Q: The target is a dioxygenase ferredoxin protein from Nitrososphaerota: MVAWSRVCMVDDVPEGGVAGFGDLLVSRIGGEVRVTARKCTHADADLSCGFAGPDGVRCPLHLSVFDTRDGRPLNPPATEPLRTYNVKIDGGGVYVEQ

The starting binder is this nanobody: QVQLQESGGGLVQAGGSLRLSCAASGSFSIILLMGWYRQAPGKEREFVAAISVGGNTGYADSVKGRFTISRDNAKNTVYLQMNSLKPEDTAVYYCAVSFLGYGSAAYWGQGTQVTVSS

Computed backbone of the complex, before any changes:
């Protein structure tokens, strides 16, 4: 049996932006809500403190950009993808499959 | 409680130079990332350059070798030295910053117009 955990409300995340909730990063880019790991895979920087844009989230420490749809780094120094999560939206809430 | 003040924009001929500044003021923690985005009419806002608190820099491919980003941590100010300007650099340039321990998106300035005539 799959468990769904509520992470936040959609409105807790600015459109075109990101926000951190525990160990998770929630993004609202291009009208899509995505959830990934919050820590950059290169040096564990907090991606909620990065810059969001159409290409993804830019890490604040060494500036790798991660595509929030699949977690892939688009440029070095990061080489490993972020963990991604299955998401559903229910009643304005953002849920992740654990 | 954060205000970002850009300055240094204006009109310049192609091949010329401008230096943009953005000072952060107000009540905030450590500034982790400072940077610049730009938006031309009818286009999406695009990344230009960023600099981390540790001094790491990143540039859009279209500006590499022409633009240099720097920061003065004592003044909470980021600079963009723009050399060899081209008409396609014409845009409103926006300062952006993010802070240690804040779990949300960057703060943005009001923008400064840069116009490069041919």
């Amino acid at each position: 049996m799959v468990a769904w955990s509520r992470v936040c409300m959609v409105d807790d995340v600015p459109e075109g932006g990101v926000a951190g909730f525990g160990d998770l990063l929630v993004s609202r880019i291009g009208g899509e809500v995505r959830v990934t790991a919050r820590k950059c895979t290169h040096a564990d920087a907090d991606l909620s403190c990065g810059f969001a844009g159409p290409d993804g989230v830019r890490c604040p420490l060494h500036l790798s950009v991660f595509d929030t749809r699949d977690g892939r780094p688009l440029n070095p120094p990061a080489t490993e993808p972020l963990r991604t999560y299955n998401v559903k939206i229910d009643g304005g809430g953002v849920y992740v499959e654990q | 409680q954060v205000q970002l003040q850009e300055s240094g924009g204006g009109l310049v001929q192609a091949g010329g130079s401008l230096r943009l500044s953005c000072a952060a003021s107000g009540s905030f923690s450590i500034i982790l990332l400072m940077g610049w985005y730009r938006q031309a009419p009818g286009k999406e806002r695009e990344f230009v350059a960023a600099i981390s608190v540790g001094g790491n820099t990143g540039y859009a491919d279209s500006v590499k070798g022409r633009f240099t980003i720097s920061r003065d941590n004592a003044k909470n100010t980021v600079y963009l030295q723009m050399n060899s300007l081209k008409p396609e650099d014409t845009a409103v340039y926006y300062c952006a910053v993010s802070f240690l321990g804040y779990g949300s998106a960057a703060y943005w300035g009001q923008g400064t117009q840069v116009t490069v005539s041919s």

A: All structures and binding effects discussed here are computed, not measured.

Q: Numbering each chain sequentially, the first binder mutant is Asn56His, Ala105Met and Ala106Glu. Asn56 in CDR2 hydrogen-bonds to the backbone of target Leu61. In CDR3, Ala105 shares a backbone hydrogen bond with target Val18, and Ala106 rests against target Phe51. Would you expect these mutations to destabilise the complex?

A: Yes, it is predicted to be greatly destabilised. No reliable binding pose emerges, so the new contacts are unknown. One possible cost is burying a charged glutamate against target Phe51.

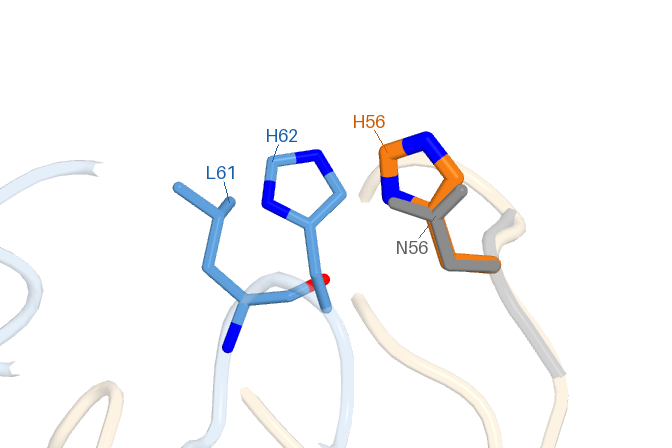
Asn56His overlaid on the earlier pose, with the old side chain gray, the new one orange, and target Leu61 and His62 blue. The close-ups each come from a single predicted structure, whose polar contacts are dashed; a bond that most other predictions lack is treated as absent in the text.

Q: Is binding enhanced by Met34Leu, Ser104Pro and Ala106Leu? Met34 in CDR1 grazes target Phe51, which Ala106 contacts, and Ser104 brushes target Val18, Ala19 and Ser48.

A: No, predicted binding is sharply diminished, with no dependable pose. Proline may distort CDR3, or the leucine at 106 may crowd the target's ring.

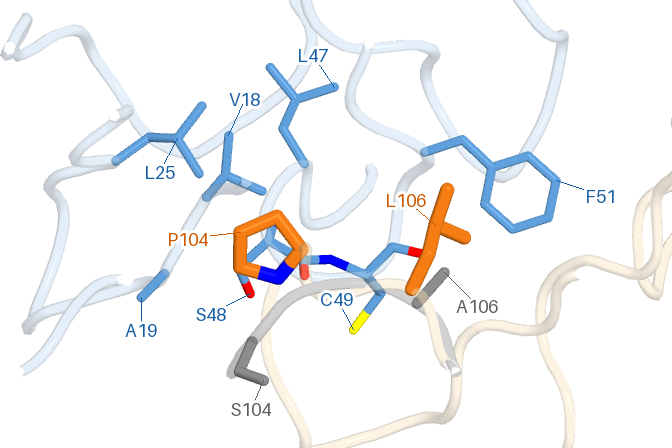
Ser104Pro and Ala106Leu overlaid on the earlier pose, near target Val18, Ala19, Ser48 and Phe51.

Q: What verdict would you give Ser52Leu with Tyr102Phe? Ser52 touches target Leu61 and hydrogen-bonds to its backbone, while Tyr102 has no lasting target contact.

A: Unfavourable; predicted binding drops steeply, and the binder cannot be placed with confidence. Leucine lacks serine's hydroxyl and may be too large for the site.

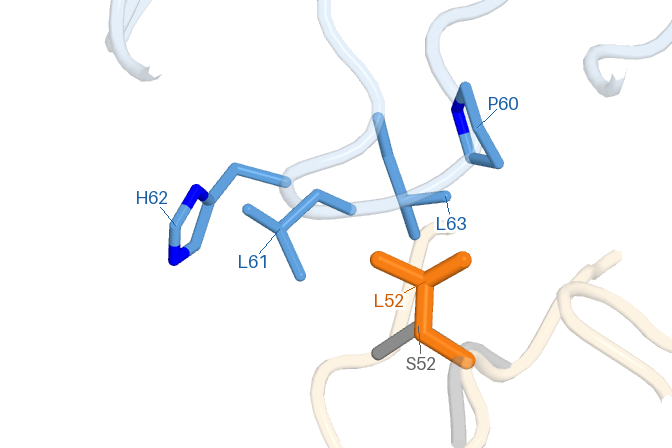
Ser52Leu overlaid on the earlier pose, beside target Pro60 through Leu63.

Q: Asn56Val and Ala105Gly replace the residues bonded to the backbones of target Leu61 and Val18. Does binding go up, down or stay flat?

A: Up, in the prediction, and this becomes the working design. Val56 lies against target His62 and Leu63, while binder Gly105 and Ser104 form backbone hydrogen bonds with target Ser48. Binder Ala50 loses contact with target Phe51. The gain could come from valine's nonpolar packing, glycine's freedom to let CDR3 resettle, or both.

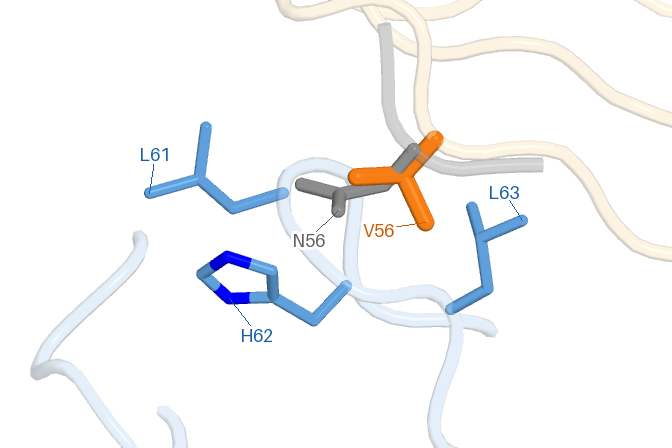
Asn56Val with target Leu61, His62 and Leu63.

Q: Would Ser52Thr with Gly58Asp destabilise the complex? Ser52 still bonds to the backbone of target Leu61, and Gly58 hardly reaches target Leu63.

A: No, predicted stability stays about the same, so neither is kept. Thr52 contacts target Leu61 and Leu63, and Asp58 meets that same Leu63 and forms a salt bridge with target Arg58. However, binder Val56 loses its packing, which may cancel the gains.

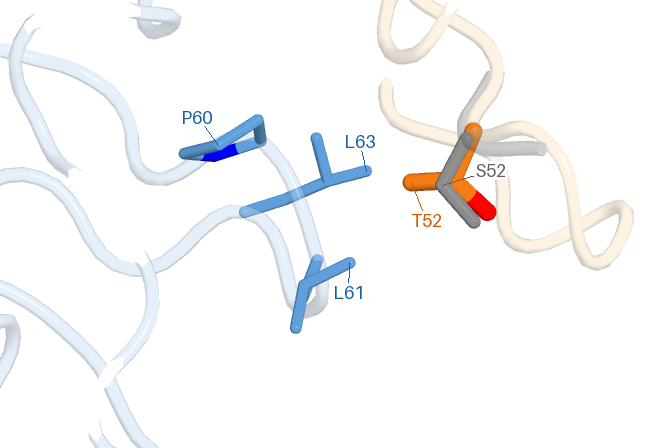
Ser52Thr with target Pro60, Leu61 and Leu63.

Q: Binder Gly35 and Val97 both skim target Phe51. Is binding enhanced by Gly35Phe with Val97Trp?

A: No, it is predicted to be much diminished, and no credible pose results. There is probably too little room for this much aromatic bulk.

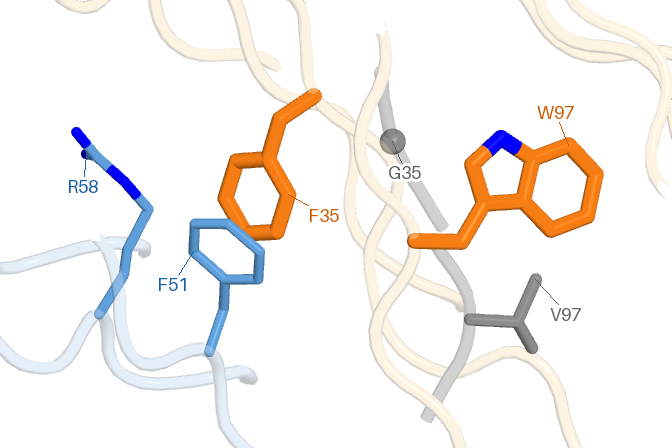
Gly35Phe and Val97Trp with target Phe51 and Arg58.

Q: What is the verdict on Ser52Thr paired with Ala106Pro? The serine bonds to target Leu61, and the alanine sits against target Phe51.

A: Favourable; predicted binding goes up, and both join the working design. Thr52 contacts target Leu61 and Leu63, and Pro106 stays against target Phe51. Binder Leu33, Ala50 and Ser104 gain contacts with target Gly50, Phe51 and Ala19, respectively. The backbone bonds to target Ser48 disappear, as does Val56's contact with target His62. Proline may stiffen CDR3 in a useful shape, though neither mutation is tested alone.

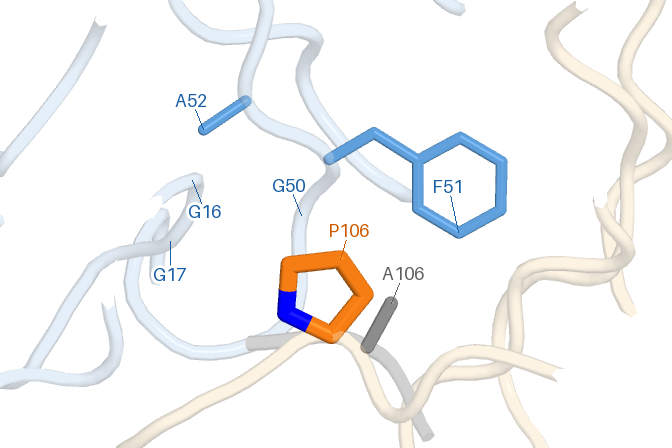
Ala106Pro with target Gly16, Gly17, Gly50, Phe51 and Ala52.

Q: Up, down or flat for Gly35Tyr, Val56Phe and Val97Ile? Val56 leans on target Leu63, while the other two lightly touch target Phe51.

A: Far down, by prediction, with no trustworthy pose. A ring at 35 or 56 may overfill a space that suits a smaller residue.

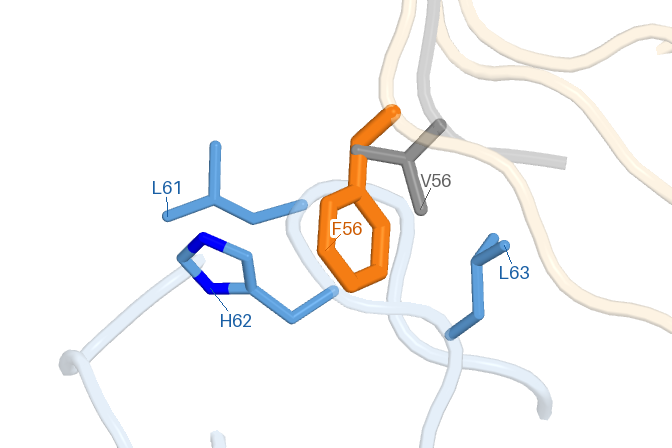
Val56Phe with target Leu61, His62 and Leu63.

Q: Would you expect Leu32Thr, Leu33Arg and Pro106Asp to destabilise the complex? Leu32 touches target Cys49, Leu33 spans target Gly50, Phe51, Pro60 and Leu63, and Pro106 also meets that Phe51.

A: Yes, severe destabilisation is predicted, leaving the binder's placement uncertain. Polar and charged groups probably pay to shed water against this largely nonpolar patch.

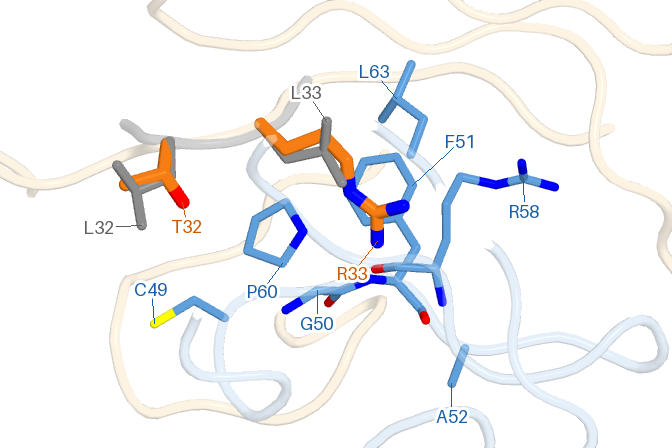
Leu33Arg and Leu32Thr overlaid on the earlier pose, near target Cys49, Phe51, Pro60 and Leu63.

Q: Is binding enhanced by Ser104Asn with Gly105Ile? Ser104 contacts target Ala19, and Gly105 now shares a backbone hydrogen bond with target Val18.

A: No, modelled binding is greatly diminished. Asn104 still reaches target Ala19, but Ile105 trades the hydrogen bond for contact with target Pro14. Binder Gly103 loses its backbone bond to target Gly20, and binder Leu33 and Glu44 part from target Gly50 and Pro54. The added bulk may pry CDR3 off the target strand.

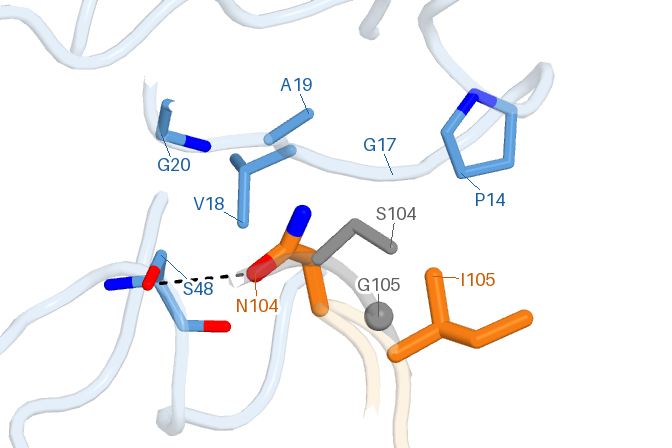
Ser104Asn and Gly105Ile with target Pro14, Val18, Ala19 and Gly20.

Q: How would you judge Val56Ile with Gly103Ile? Val56 contacts target Leu63, and Gly103 pairs its backbone with target Gly20.

A: Unfavourable; computed binding goes down. Ile56 touches target His62 as well as Leu63, and Ile103 keeps the backbone bond, so the contacts do not explain the loss.

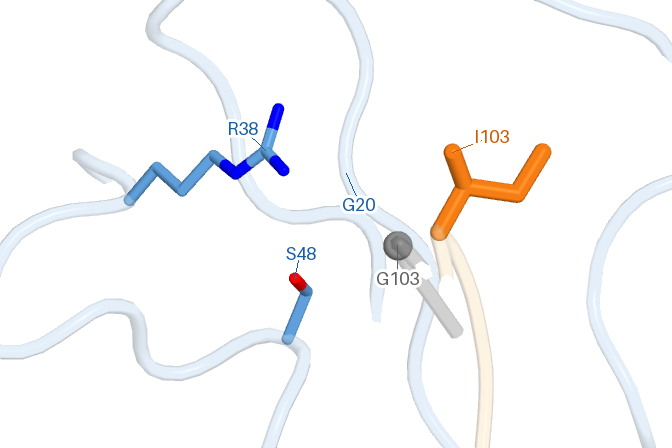
Gly103Ile with target Gly20, Arg38 and Ser48.

Q: Up, down or flat for Leu32Ile, Thr57Ile and Gly58Asp? Leu32 rests on target Cys49, while Thr57 and Gly58 only graze target Leu63.

A: Up, as modelled, and all three enter the working design. Ile32 shifts to target Pro60, Ile57 remains marginal, and Asp58 touches target Leu63 and forms a salt bridge with target Arg58. Binder Val56 regains target His62, Ser98 adds a bond to the backbone of target Gly50, and Leu33 loses target Leu63. This time the salt bridge coexists with Val56's packing, which may explain the gain.

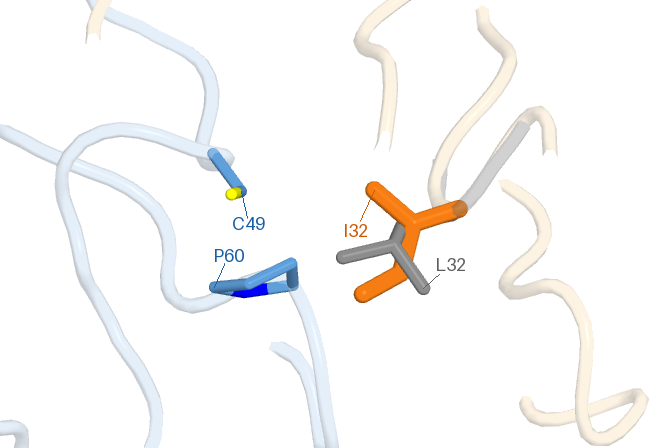
Leu32Ile with target Cys49 and Pro60.

Q: Would Gly35Thr with Ser98Leu destabilise the complex? Gly35 skims target Phe51, while Ser98 touches target Cys49 and hydrogen-bonds to the backbones of target Cys49 and Gly50.

A: Yes, strongly, the prediction says. Both new residues contact target Phe51, and Leu98 also meets target Gly50, but the hydroxyl's bonds are gone. Binder Ile32 and Leu33 leave target Pro60, Leu33 swaps target Gly50 for Leu63, and binder Tyr37 gains target Pro54 and Asp55. The extra bulk seems to push the binder into a poorer fit.

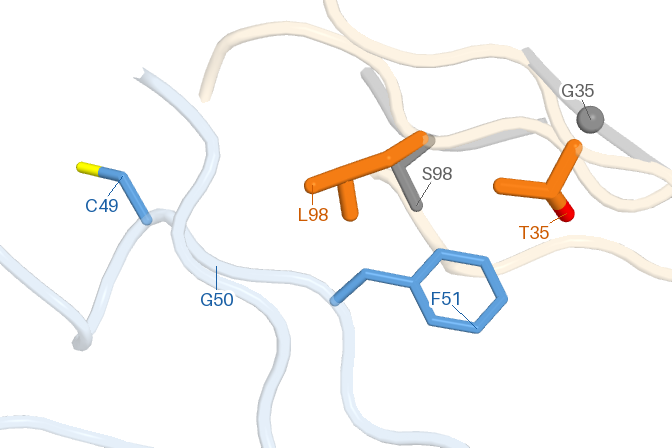
Ser98Leu and Gly35Thr near target Cys49, Gly50 and Phe51, with the old binder overlaid on the new pose.

Q: Is binding enhanced by Ile32Phe, Leu33Phe and Gly35Ala? Ile32 contacts target Pro60, Leu33 covers target Gly50, Phe51 and Pro60, and Gly35 just reaches that Phe51.

A: No, expected binding is far weaker, with no convincing pose. All three replacements are nonpolar, which suggests that CDR1 needs the proper size and shape too.

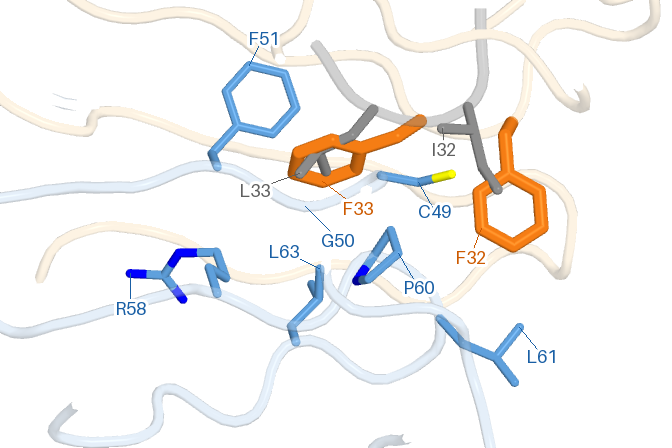
Leu33Phe and Ile32Phe with target Cys49, Gly50, Phe51 and Pro60.

Q: What verdict would you give Leu33Phe, Met34Trp and Thr52Met? Leu33 covers that same patch, Met34 brushes target Phe51, and Thr52 rests on target Leu63.

A: Unfavourable; predicted binding falls heavily, and the pose is unresolved. All three side chains grow, so crowding is plausible. Phe33 features in both of these losses, but never alone.

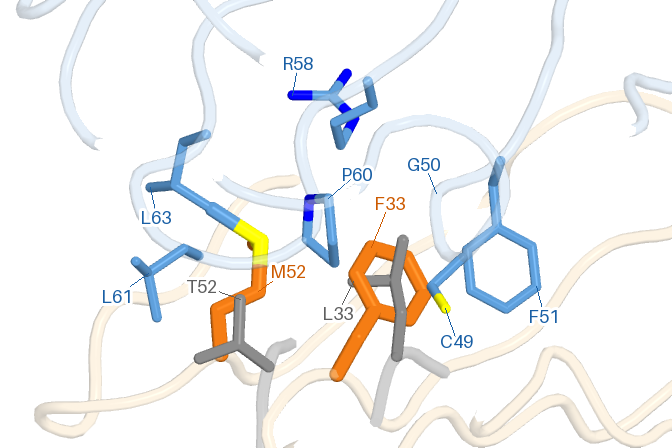
Leu33Phe and Thr52Met with target Phe51, Pro60, Leu61 and Leu63.

Q: Up, down or flat for Asp58Ala with Gly103Thr? Binder Asp58 pairs with target Arg58 and touches target Leu63, while Gly103 bonds to target Gly20.

A: Down, by prediction. Ala58 keeps the leucine contact and Thr103 the backbone bond, but the salt bridge is lost. That could be the cost, or position 103 may need glycine's flexibility.

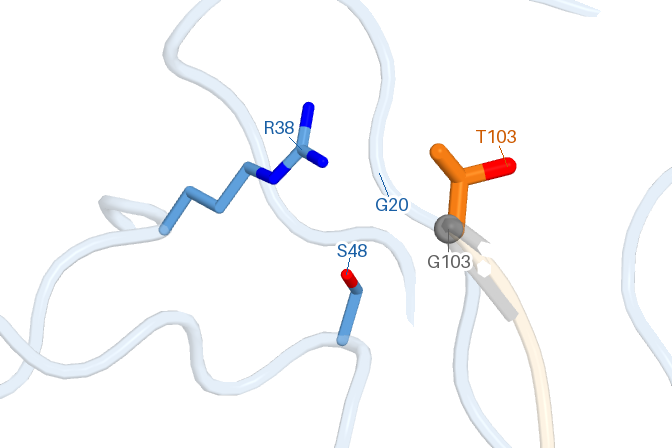
Gly103Thr with target Gly20, Arg38 and Ser48.

Q: Would Asp58Leu with Ser104Gln destabilise the complex? They replace the partners of target Arg58 and Ala19.

A: Yes, a large destabilisation is predicted. Leu58 retains contact with target Leu63, and Gln104 reaches target Pro14 as well as Ala19. The missing salt bridge may outweigh that, or glutamine may fit the loop poorly.

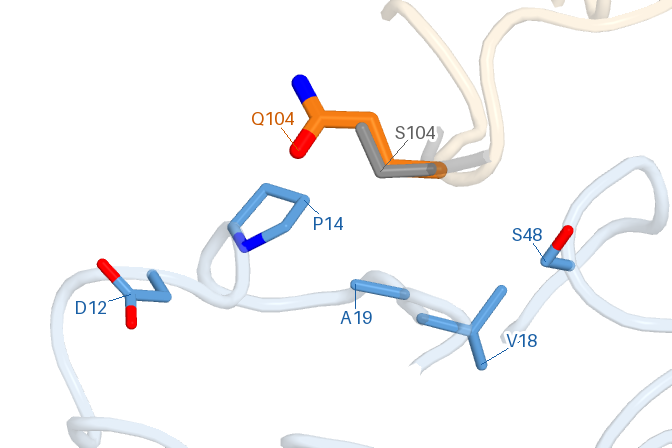
Ser104Gln with target Pro14, Val18, Ala19 and Ser48.

Q: Is binding enhanced by Asp58Glu, Ser104Gly and Pro106Tyr? The old residues engage target Arg58, Ala19 and Phe51, respectively.

A: No, computed binding is much diminished, although Glu58 keeps the salt bridge and Tyr106 still meets target Phe51. Gly104 leaves target Ala19 and merely brushes target Ser48. Binder Ser98 and Trp108 lose their bonds to the backbones of target Gly50 and Gly16. Adding glycine while removing proline may loosen CDR3.

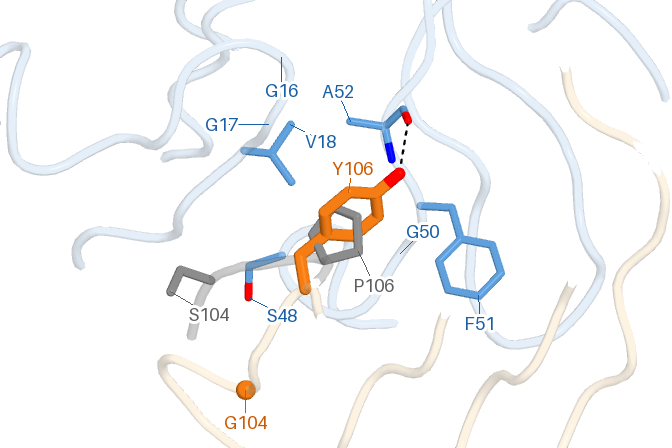
Pro106Tyr and Ser104Gly with target Gly16, Ser48, Gly50 and Phe51.

Q: What is the verdict on Ala50Ser, Ser98Thr and Gly105Pro? Ala50 contacts target Phe51 and Leu63, Ser98 bonds to target Cys49 and Gly50, and Gly105 pairs with target Val18.

A: Unfavourable; predicted binding drops sharply, without a reliable pose. Proline restricts the backbone and has no amide hydrogen, so it may disrupt the strand pairing, though either other mutation could contribute.

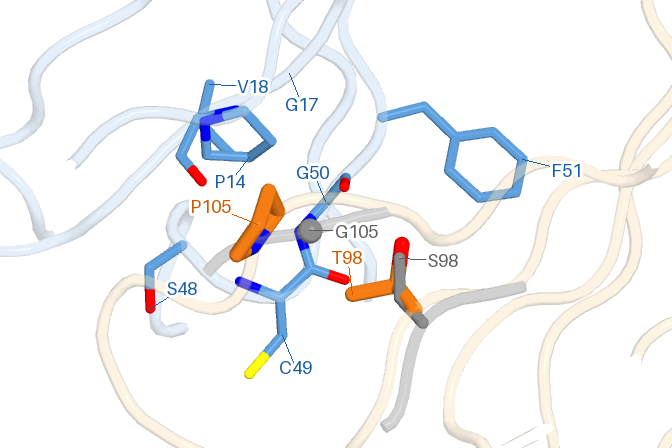
Ser98Thr and Gly105Pro overlaid on the earlier pose, near target Val18, Cys49, Gly50 and Phe51.

Q: Which design is best overall?

A: The working design carrying Leu32Ile, Ser52Thr, Asn56Val, Thr57Ile, Gly58Asp, Ala105Gly and Ala106Pro. It is predicted to bind far better than the start, with a confidently modelled interface. Its sequence is: QVQLQESGGGLVQAGGSLRLSCAASGSFSIIILMGWYRQAPGKEREFVAAITVGGVIDYADSVKGRFTISRDNAKNTVYLQMNSLKPEDTAVYYCAVSFLGYGSGPYWGQGTQVTVSS

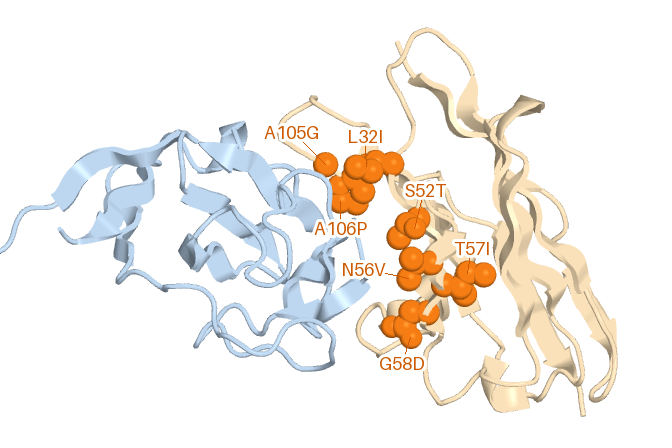
The whole final complex, with the target pale blue, the binder pale orange, and side chains that differ from the start as orange spheres.

Q: What does this target want from a binder?

A: The predictions favour a closely fitting nonpolar surface over target Phe51, Pro60 and Leu63. Binder Leu33, Tyr37, Ala50, Ala96 and Pro106 surround the phenylalanine, Ile32 and Leu33 cover the proline, and the compact, branched Thr52 and Val56 meet the leucine.

They also favour specific polar partners: binder Asp58 opposite target Arg58, and the small hydroxyl of binder Ser98 against the backbone of target Cys49 and Gly50. CDR3 does best with Gly103, Ser104 and Gly105 lying along the target strand from Val18 to Gly20, held by backbone hydrogen bonds.

The predictions discourage enlarging binder Gly35 or positions 103 to 105, placing aromatic rings at 32, 33, 56 or 106, lengthening 52, and putting charge beside target Phe51. Because every mutant combines mutations, these preferences are inferences from combinations, and an added contact alone is no sign of better predicted binding.